The binder covered a largely helical face of the bacterial damage-inducible protein CinA, formed by stretches near both ends of the chain and the edge of an adjoining sheet. All structures and effects on binding were computed with a model, and none was measured.

Target sequence: MSSHLNLTLAAKNLGHFLNTTHMRLVTAESCTGGWLGQCITDISGSSAWYDRGFITYSNAAKTDMLQVQAETIERFGAVSAEVARQMTQGALQNSLADYAIAITGVAGPTGGTTEKPVGTVYIAWQKRTQLAHVTLEYFIGNRQEIRQQAVYTALNLIPAELSAIKSA

Starting binder sequence: DLLEKLSKEAYEKLKKSGIISAESLENGKMSEKFREYYKSNFGASEEDFEELSSEYSYEELLQNVINFLAFVIRYKKKR

Modelled complex:
Amino acid sequence: MSSHLNLTLAAKNLGHFLNTTHMRLVTAESCTGGWLGQCITDISGSSAWYDRGFITYSNAAKTDMLQVQAETIERFGAVSAEVARQMTQGALQNSLADYAIAITGVAGPTGGTTEKPVGTVYIAWQKRTQLAHVTLEYFIGNRQEIRQQAVYTALNLIPAELSAIKSA
Amino acid sequence: DLLEKLSKEAYEKLKKSGIISAESLENGKMSEKFREYYKSNFGASEEDFEELSSEYSYEELLQNVINFLAFVIRYKKKR
């Protein structure tokens, strides 16, 4: 695993943002299998800012739990910006949260293609009533390292977007 | 490696701005400028930061700021 990633501290920092702004989070995970939700719930007091998580590991689960369109999965694949956006939209619709984060990707060691090799991960985040944002990442490493990097990235996207970070 | 390059860039930015200094690194005591920078980055209250500083060393918090700033640099370049 990457020795420089502190998932617990990233989750605490995310919680600080959400607590301070009085916002609640929902998560939707595919390739990370619930690791994002685990990092969040490791934080004492996270029930104040974390609403729920969906583990939509199969295509059917994405459709059944989050109303991801079967046609979207067929056309773009489950690992796509389009599916990631629908996962955040569905997560918001099926929760009381103000913010959603969704992860879908190819953790490997198998399942990659030329177009979407192992390490291809889409991460979406969406504030309720706004359009989703999506980033595409190509993580390097084994299955656990790819999943860890995806979780780390997901934990930092909302703080990074909302942060008043200046060029130091 | 891109992450290493961005981490070095982040570290140098923090040094040039005075957020970290050789003195603070040598004595292991964070400056007030670092405390305010950390709270600003993460929207943390003073109470939140006091809790973090009781659980994590200055070195751990500094590494987190470096990693986060490297992440922000990458993220904003992609947009």
């Amino acid at each position: 695993m990457s020795s420089h990633l502190n998932l617990t501290l990233a989750a605490k920092n995310l919680g600080h943002f959400l607590n301070t702004t009085h916002m609640r989070l929902v998560t939707a995970e595919s390739c990370t299998g619930g690791w994002l939700g685990q990092c969040i719930t490791d934080i004492s007091g996270s029930s104040a800012w974390y609403d729920r998580g969906f583990i939509t590991y199969s295509n059917a689960a994405k459709t059944d739990m989050l109303q991801v369109q079967a046609e979207t999965i067929e056309r773009f694949g489950a690992v796509s910006a389009e599916v990631a956006r629908q996962m955040t939209q569905g997560a918001l619709q099926n929760s009381l949260a103000d913010y959603a984060i969704a992860i879908t990707g190819v953790a490997g060691p198998t399942g990659g293609t030329t177009e979407k090799p192992v390490g291809t991960v889409y991460i979406a985040w969406q504030k309720r009533t706004q359009l989703a944002h999506v980033t595409l990442e190509y993580f390097i490493g084994n299955r656990q390292e790819i999943r860890q990097q995806a979780v780390y990235t997901a934990l930092n996207l909302i703080p990074a977007e909302l942060s008043a970070i200046k060029s130091a | 490696d891109l992450l290493e390059k961005l981490s070095k860039e982040a570290y140098e930015k923090l040094k040039k701005s005075g957020i970290i200094s050789a003195e603070s690194l040598e004595n292991g005591k964070m400056s007030e400028k670092f405390r305010e920078y950390y709270k600003s980055n993460f929207g943390a209250s003073e109470e939140d930061f006091e809790e973090l500083s009781s659980e994590y060393s200055y070195e751990e918090l500094l590494q987190n700021v470096i990693n986060f700033l490297a992440f922000v640099i990458r993220y904003k370049k992609k947009r």

The binder's third and fourth helices lay against target Asn13, Lys12 and His16. Its fifth helix ran from target Leu9 across Asn156 and Ala160 to Glu137 and Glu161. Each candidate was made from the best design so far, called the template, and compared with it.

## Candidate 1

Tyr75→Asn, in the binder's fifth helix, was predicted to diminish binding. The tyrosine had rested on target Leu157 and hydrogen-bonded to Glu161, whereas the shorter asparagine only grazed Thr135 and Leu157. It probably lacked the reach for this site. New contacts from binder Asn64 and Asn67 to target Tyr152 did not compensate, and the starting design remained the template.

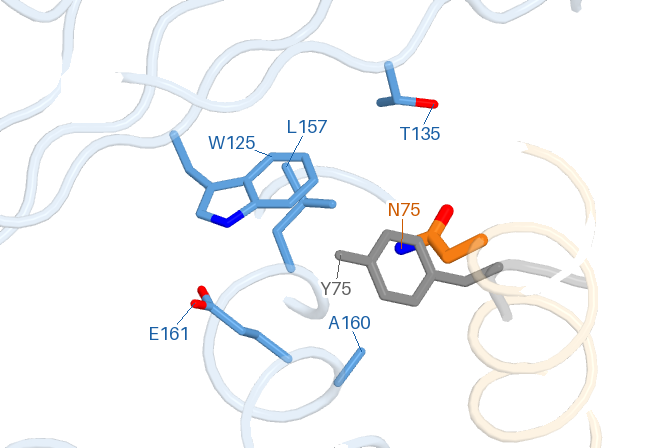
Tyr75→Asn near target Thr135, Leu157 and Glu161, with the old side chain gray, the new one orange and target residues blue. Here and below, any dashes link polar atoms that lie close in one sampled model; only those that persist from model to model count as bonds in the text.

## Candidate 2

Phe42→Trp, in the third helix, was predicted to be neutral. Both rings lay against target Asn13, and tryptophan, which carries a ring NH, added a hydrogen bond to it. However, binder Tyr38 lost its own bond to Asn13, and the Gly43 backbone lost one to target Thr20. Gains and losses may have cancelled, and the template stood.

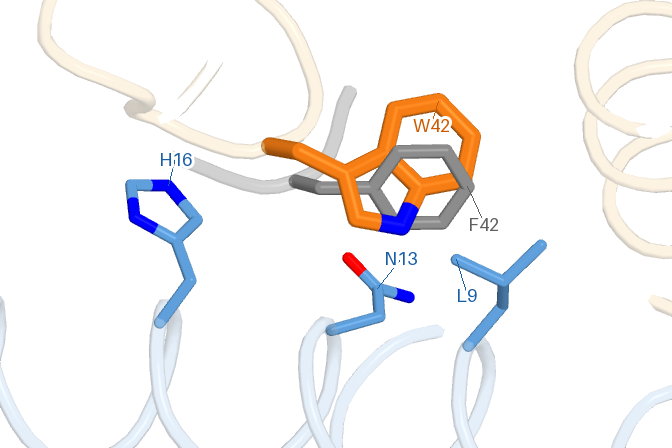
Phe42→Trp beside target Leu9, Asn13 and His16, with the old binder superimposed on the new pose.

## Candidate 3

With Ile19→Leu in a loop, Asp48→Leu in the fourth helix and Tyr75→Leu, predicted affinity fell. Position 19 made no lasting target contact in either form. Leu48 gave up the aspartate's contact with target His16, while Leu75 touched Trp125 and Leu157 but could not hydrogen-bond to Glu161. Either loss could have mattered, and the set was discarded.

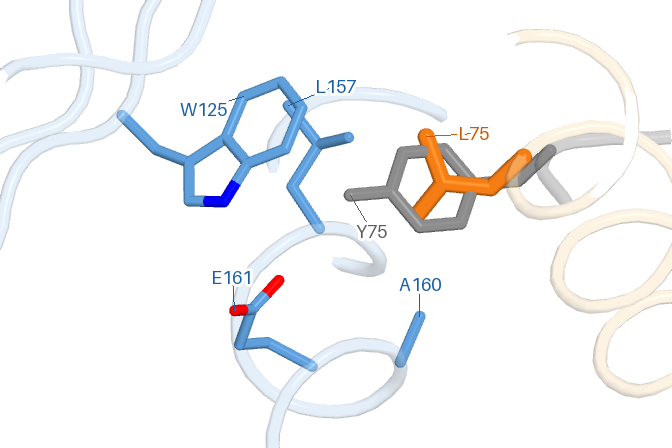
Tyr75→Leu among target Trp125, Leu157, Ala160 and Glu161.

## Candidate 4

Asn41→Lys, in the third helix, left predicted binding essentially unchanged. The asparagine had touched target Ile165, and the lysine instead bonded to the backbone of Ala168, the last residue of the chain. A bond to a potentially mobile chain end may be worth little. Lysine was not adopted.

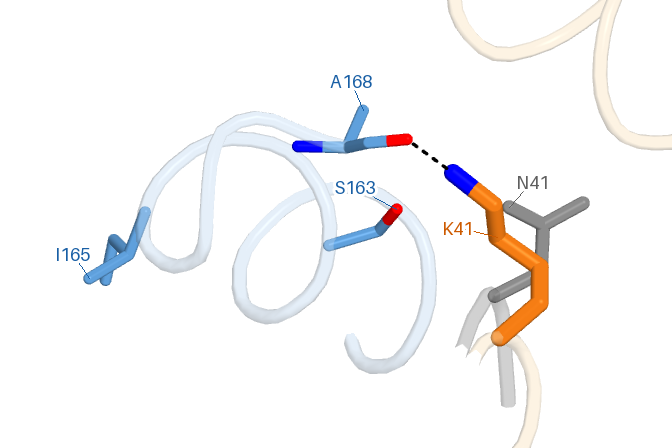
Asn41→Lys near target Ser163, Ile165 and Ala168.

## Candidate 5

Leu61→Tyr, Phe68→Val and Tyr75→Leu, all in the fifth helix, were together predicted to be strongly deleterious. Tyr61 still met target Leu9. Val68 kept the phenylalanine's contacts with Asn156 and Ala160 but not Pro159 or Ser163, and Leu75 touched Trp125 in place of Leu157 and Glu161. The loss at position 75 echoed earlier candidates, though its share could not be isolated. All three were dropped.

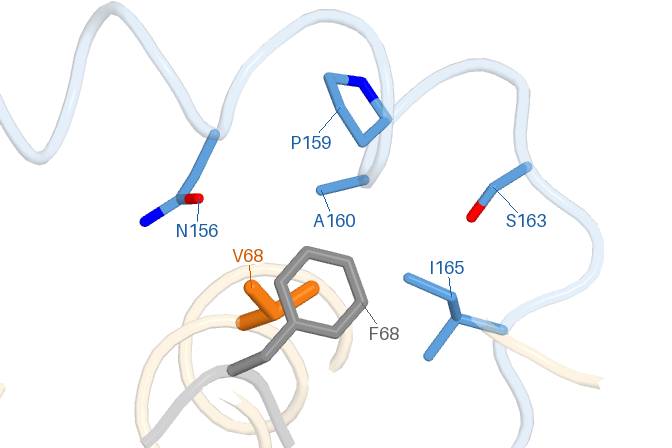
Phe68→Val facing target Asn156, Pro159, Ala160 and Ser163.

## Candidate 6

Predicted binding was much weaker with Ser40→Asn in the third helix, Ala44→Ile in the following loop and Phe68→Tyr. Position 40 lost a marginal contact with target Ala164, and Ile44 stayed against His16. Tyr68 hydrogen-bonded to Ser163 and still touched Pro159, but left Asn156 and Ala160. The added hydroxyl may have displaced the ring, although it was not tested alone. The template was retained.

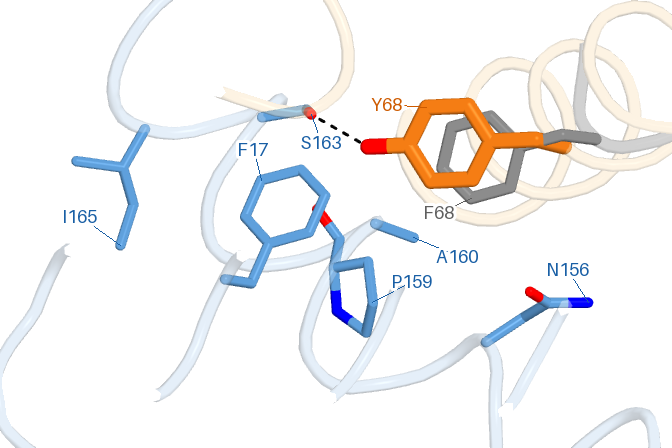
Phe68→Tyr with target Asn156, Pro159, Ala160 and Ser163.

## Candidate 7

Leu61→Lys was predicted to be harmless. The leucine had formed a hydrophobic contact with target Leu9, and the lysine found no stable partner. Binder Tyr56 and Asn64 also lay against Leu9, which may explain why this contact was dispensable. With no gain, leucine stayed.

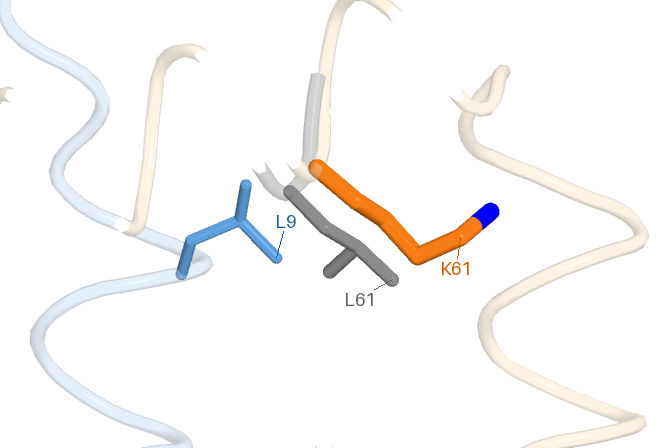
Leu61→Lys next to target Leu9.

## Candidate 8

Ala44→Lys had no appreciable effect on predicted affinity. The alanine's contact with target His16 disappeared, as did that of binder Asp48, and the lysine formed nothing lasting. This loop position appeared tolerant of a long, charged side chain, but the substitution was not carried forward.

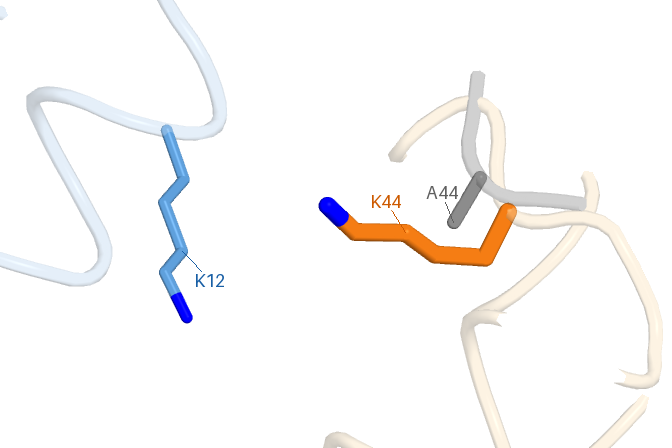
Ala44→Lys and target Lys12, with the old binder overlaid on the new pose.

## Candidate 9

Tyr38→Asn in the third helix, with Leu61→Ile and Phe71→Lys in the fifth, was predicted to be very harmful. The binder could not be placed reliably, so its new contacts were unknown. In the template, Tyr38 had lain against and hydrogen-bonded to target Asn13, Leu61 had touched Leu9, and Phe71 had covered Thr153, Asn156, Leu157 and Ala160. Removing both rings, and putting a charge on a partly hydrophobic patch, plausibly undermined the interface. The set was rejected.

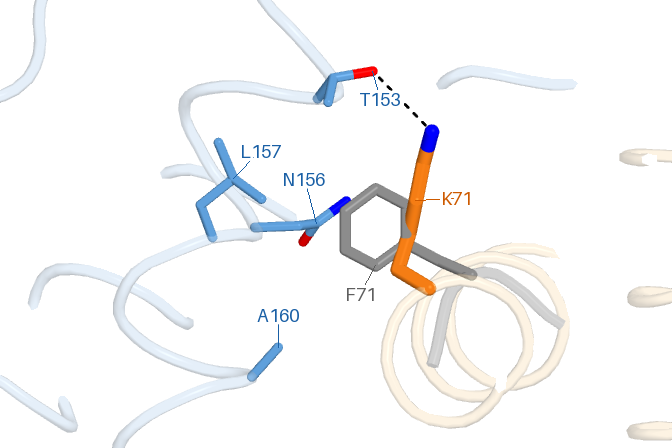
Phe71→Lys with target Thr153, Asn156, Leu157 and Ala160.

## Candidate 10

Glu60→Pro, in the fifth helix, made predicted affinity fall sharply. The glutamate had only brushed target Leu9, so losing that contact hardly explained the result. Proline lacks a backbone NH and restricts the chain, and it may have distorted the helix or its position. Binder Tyr38, Gly43 and Ala44 also lost target contacts. Glutamate was kept.

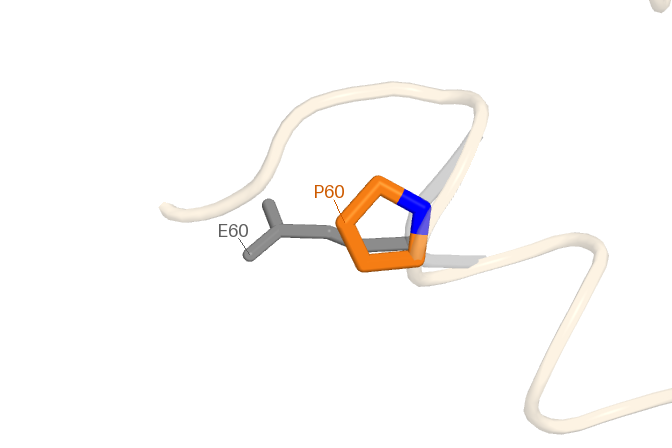
Glu60→Pro with the old binder superimposed on the new pose and no target residue close enough to draw.

## Candidate 11

Lys13→Arg, in the binder's first helix, was predicted to be neutral. Neither side chain engaged the target consistently, and the interface was unaltered, as might be expected when one positive residue replaces another outside it. The template did not change.

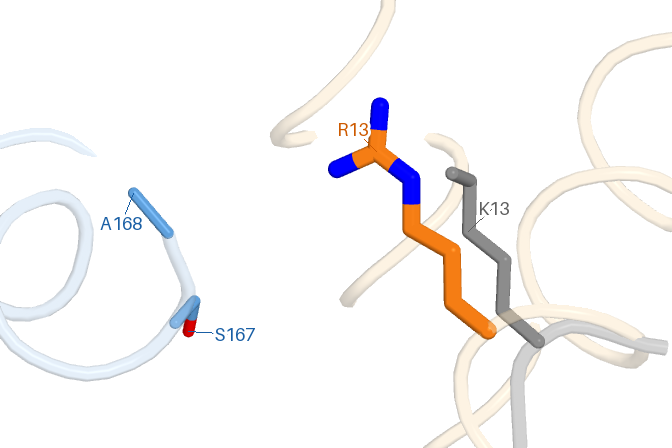
Lys13→Arg with target Ser167 and Ala168.

## Candidate 12

Predicted binding held steady with Glu55→Leu in the fourth helix. The glutamate's salt bridge to target Lys12 vanished, and the leucine made no replacement contact. Exposed ion pairs compete with water and often contribute little, which may have applied here. The substitution was set aside.

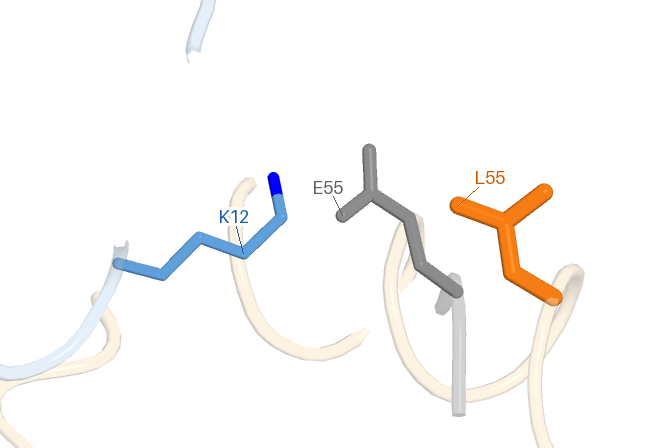
Glu55→Leu opposite target Lys12.

## Candidate 13

Ala44→His was predicted neither to boost nor to diminish binding. Histidine lay against target His16 as alanine had, while binder Leu52 lost its contact there. Together with the lysine result, this suggested that position 44 was fairly indifferent to side-chain size. Alanine remained in the template.

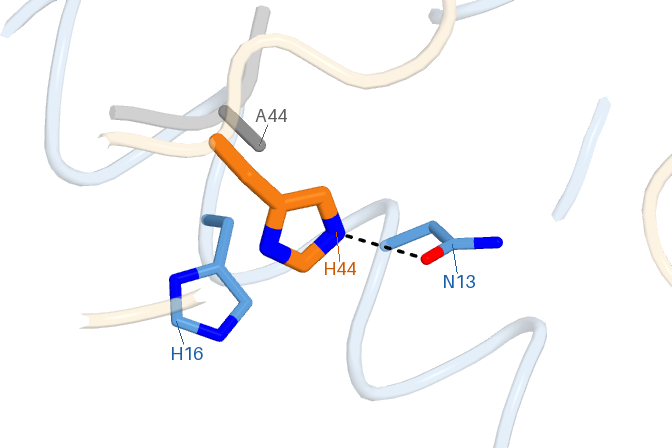
Ala44→His beside target Asn13 and His16.

## Candidate 14

Tyr75→Arg was predicted to be deleterious. Arginine lay along target Trp125 and Leu157, but the tyrosine's hydrogen bond to Glu161 was lost and no salt bridge replaced it. In this pose, the positive charge apparently went without a partner. Tyrosine was retained.

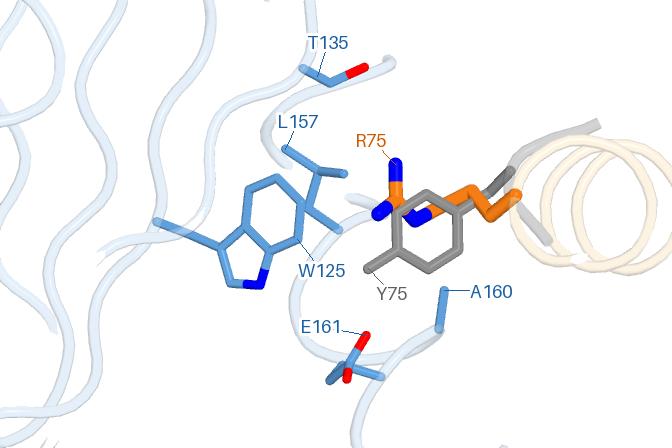
Tyr75→Arg among target Trp125, Thr135, Leu157 and Glu161.

## Candidate 15

Phe68→Ala was predicted to boost binding. The ring had spanned target Asn156, Pro159, Ala160 and Ser163, whereas alanine scarcely reached Ala160. Elsewhere, binder Asn64 and Asn67 gained hydrogen bonds to target Tyr152, while Phe71 left Ala160 and Tyr75 released Glu161.

Removing the bulk probably let the fifth helix settle differently. The Tyr152 contacts were unlikely to be the whole explanation, since similar ones had appeared in candidate 1. Valine here had brought no comparable gain, but had come with other substitutions. The Ala68 design became the template.

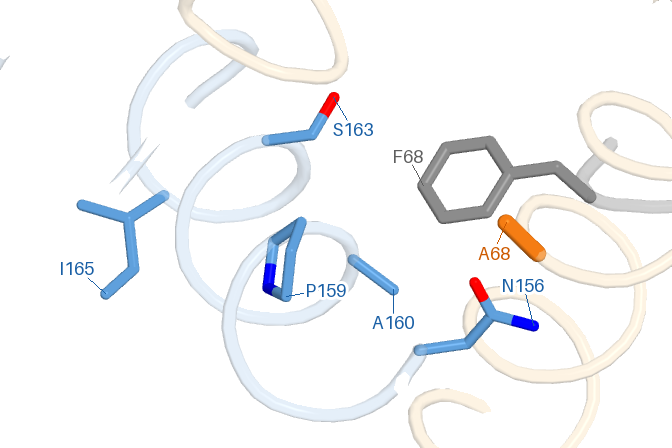
Phe68→Ala facing target Asn156, Pro159, Ala160 and Ser163.

## Candidate 16

With Asn41→Phe, Ala44→Ile and Tyr75→Arg, predicted affinity rose. In the new template, Asn41 had hydrogen-bonded to target Ser163, and phenylalanine instead made a hydrophobic contact with Ile158. Ile44 kept the contact with His16. Tyr75 had touched Trp125 and bonded to His133, whereas arginine lay against Thr135 and formed salt bridges with Glu137 and Glu161. Binder Asp48 also gained a hydrogen bond to target His16, and Phe71 reached Phe139.

The arginine that had lowered predicted affinity in candidate 14 now had acidic partners, perhaps because Ala68 had repositioned the helix. No single substitution could be credited, and all three were carried forward.

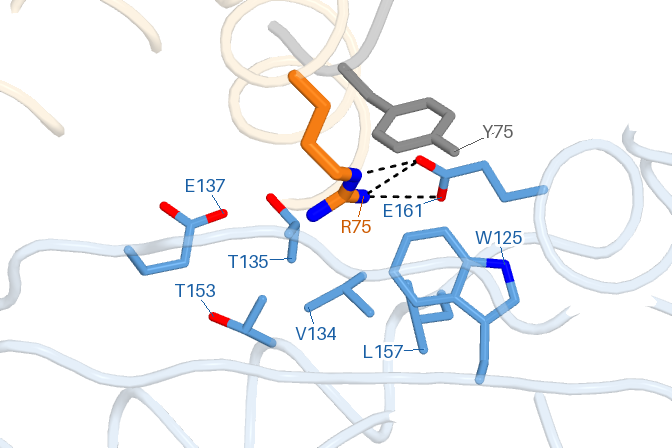
Tyr75→Arg with target Trp125, Thr135, Glu137 and Glu161.

## Candidate 17

Phe71→Leu was predicted to be harmless. The ring had contacted target Glu137, Phe139 and Thr153, and leucine kept Thr153 while turning to Tyr152. A smaller hydrophobic side chain evidently sufficed, but it offered no advantage and phenylalanine stayed.

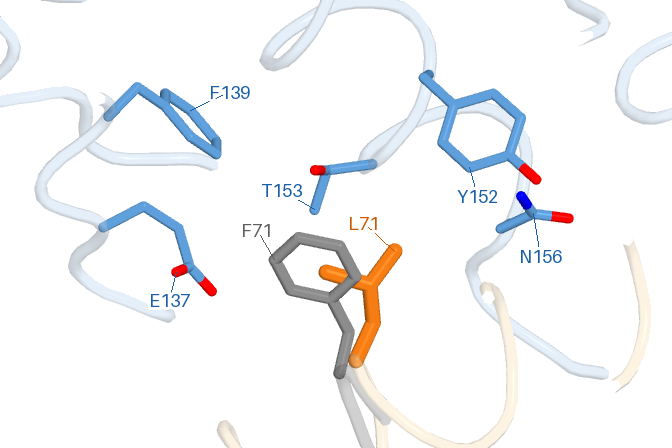
Phe71→Leu among target Glu137, Phe139, Tyr152 and Thr153.

## Candidate 18

Asn67→Gln, in the fifth helix, was predicted to diminish binding greatly. Asparagine had lain against target Tyr152 and hydrogen-bonded to it. Glutamine still touched Tyr152, but reached toward Leu5 and bonded to the backbone of Ser2 instead. Binder Asn64 also lost its bond to target Asn156, and Phe71 its contact with Glu137. The extra methylene probably carried the amide past its partner and unsettled neighbouring contacts. Asparagine was kept.

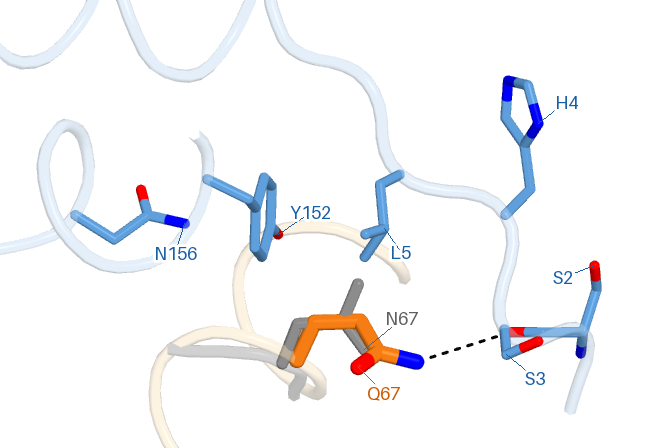
Asn67→Gln near target Ser2, Leu5, Tyr152 and Asn156.

## The resulting design

Candidate 16 was the best overall, carrying Asn41→Phe, Ala44→Ile, Phe68→Ala and Tyr75→Arg. Its predicted binding was much stronger than that of the starting design, and its interface was modelled with confidence.

Final binder sequence: DLLEKLSKEAYEKLKKSGIISAESLENGKMSEKFREYYKSFFGISEEDFEELSSEYSYEELLQNVINALAFVIRRKKKR

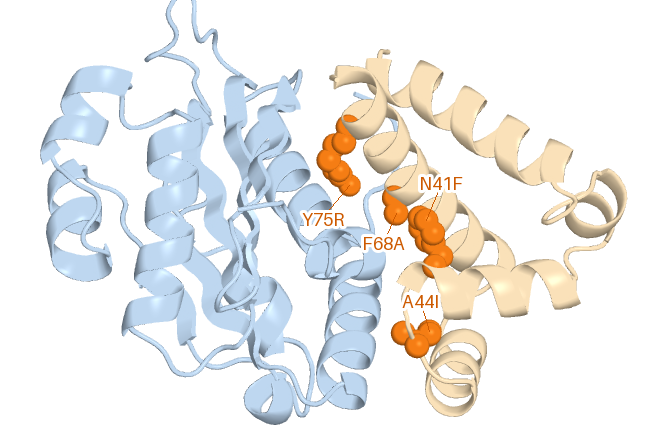
The final complex, with the target pale blue, the binder pale orange and side chains that differ from the start as orange spheres.

## What the predictions favored

The binder's fifth helix carried much of the interface. The predictions favored a small alanine at 68 against target Asn156, and the short amide of Asn67 bonded to Tyr152, with Asn64 bonding to both target residues. Position 71 accepted either phenylalanine or leucine near Thr153. Binder Arg74, Arg75 and Lys78 supplied positive charge to target Glu137, and Arg75 also to Glu161. That arginine was favored only alongside Ala68, Phe41 and Ile44.

Elsewhere, binder Tyr38 and Phe42 covered target Asn13, Phe41 and Val72 met hydrophobic Ile158, and Asp48 bonded to His16 and Thr20, although most of these were never varied alone. Positions 44, 55 and 61 tolerated changes that removed their direct contacts.

The predictions argued against proline at 60, a longer amide at 67, a bulky ring at 68, a short polar residue at 75, and the combination that removed both aromatic rings at 38 and 71. For this surface they favored side chains sized to let the fifth helix settle, with polar groups placed within reach of their partners.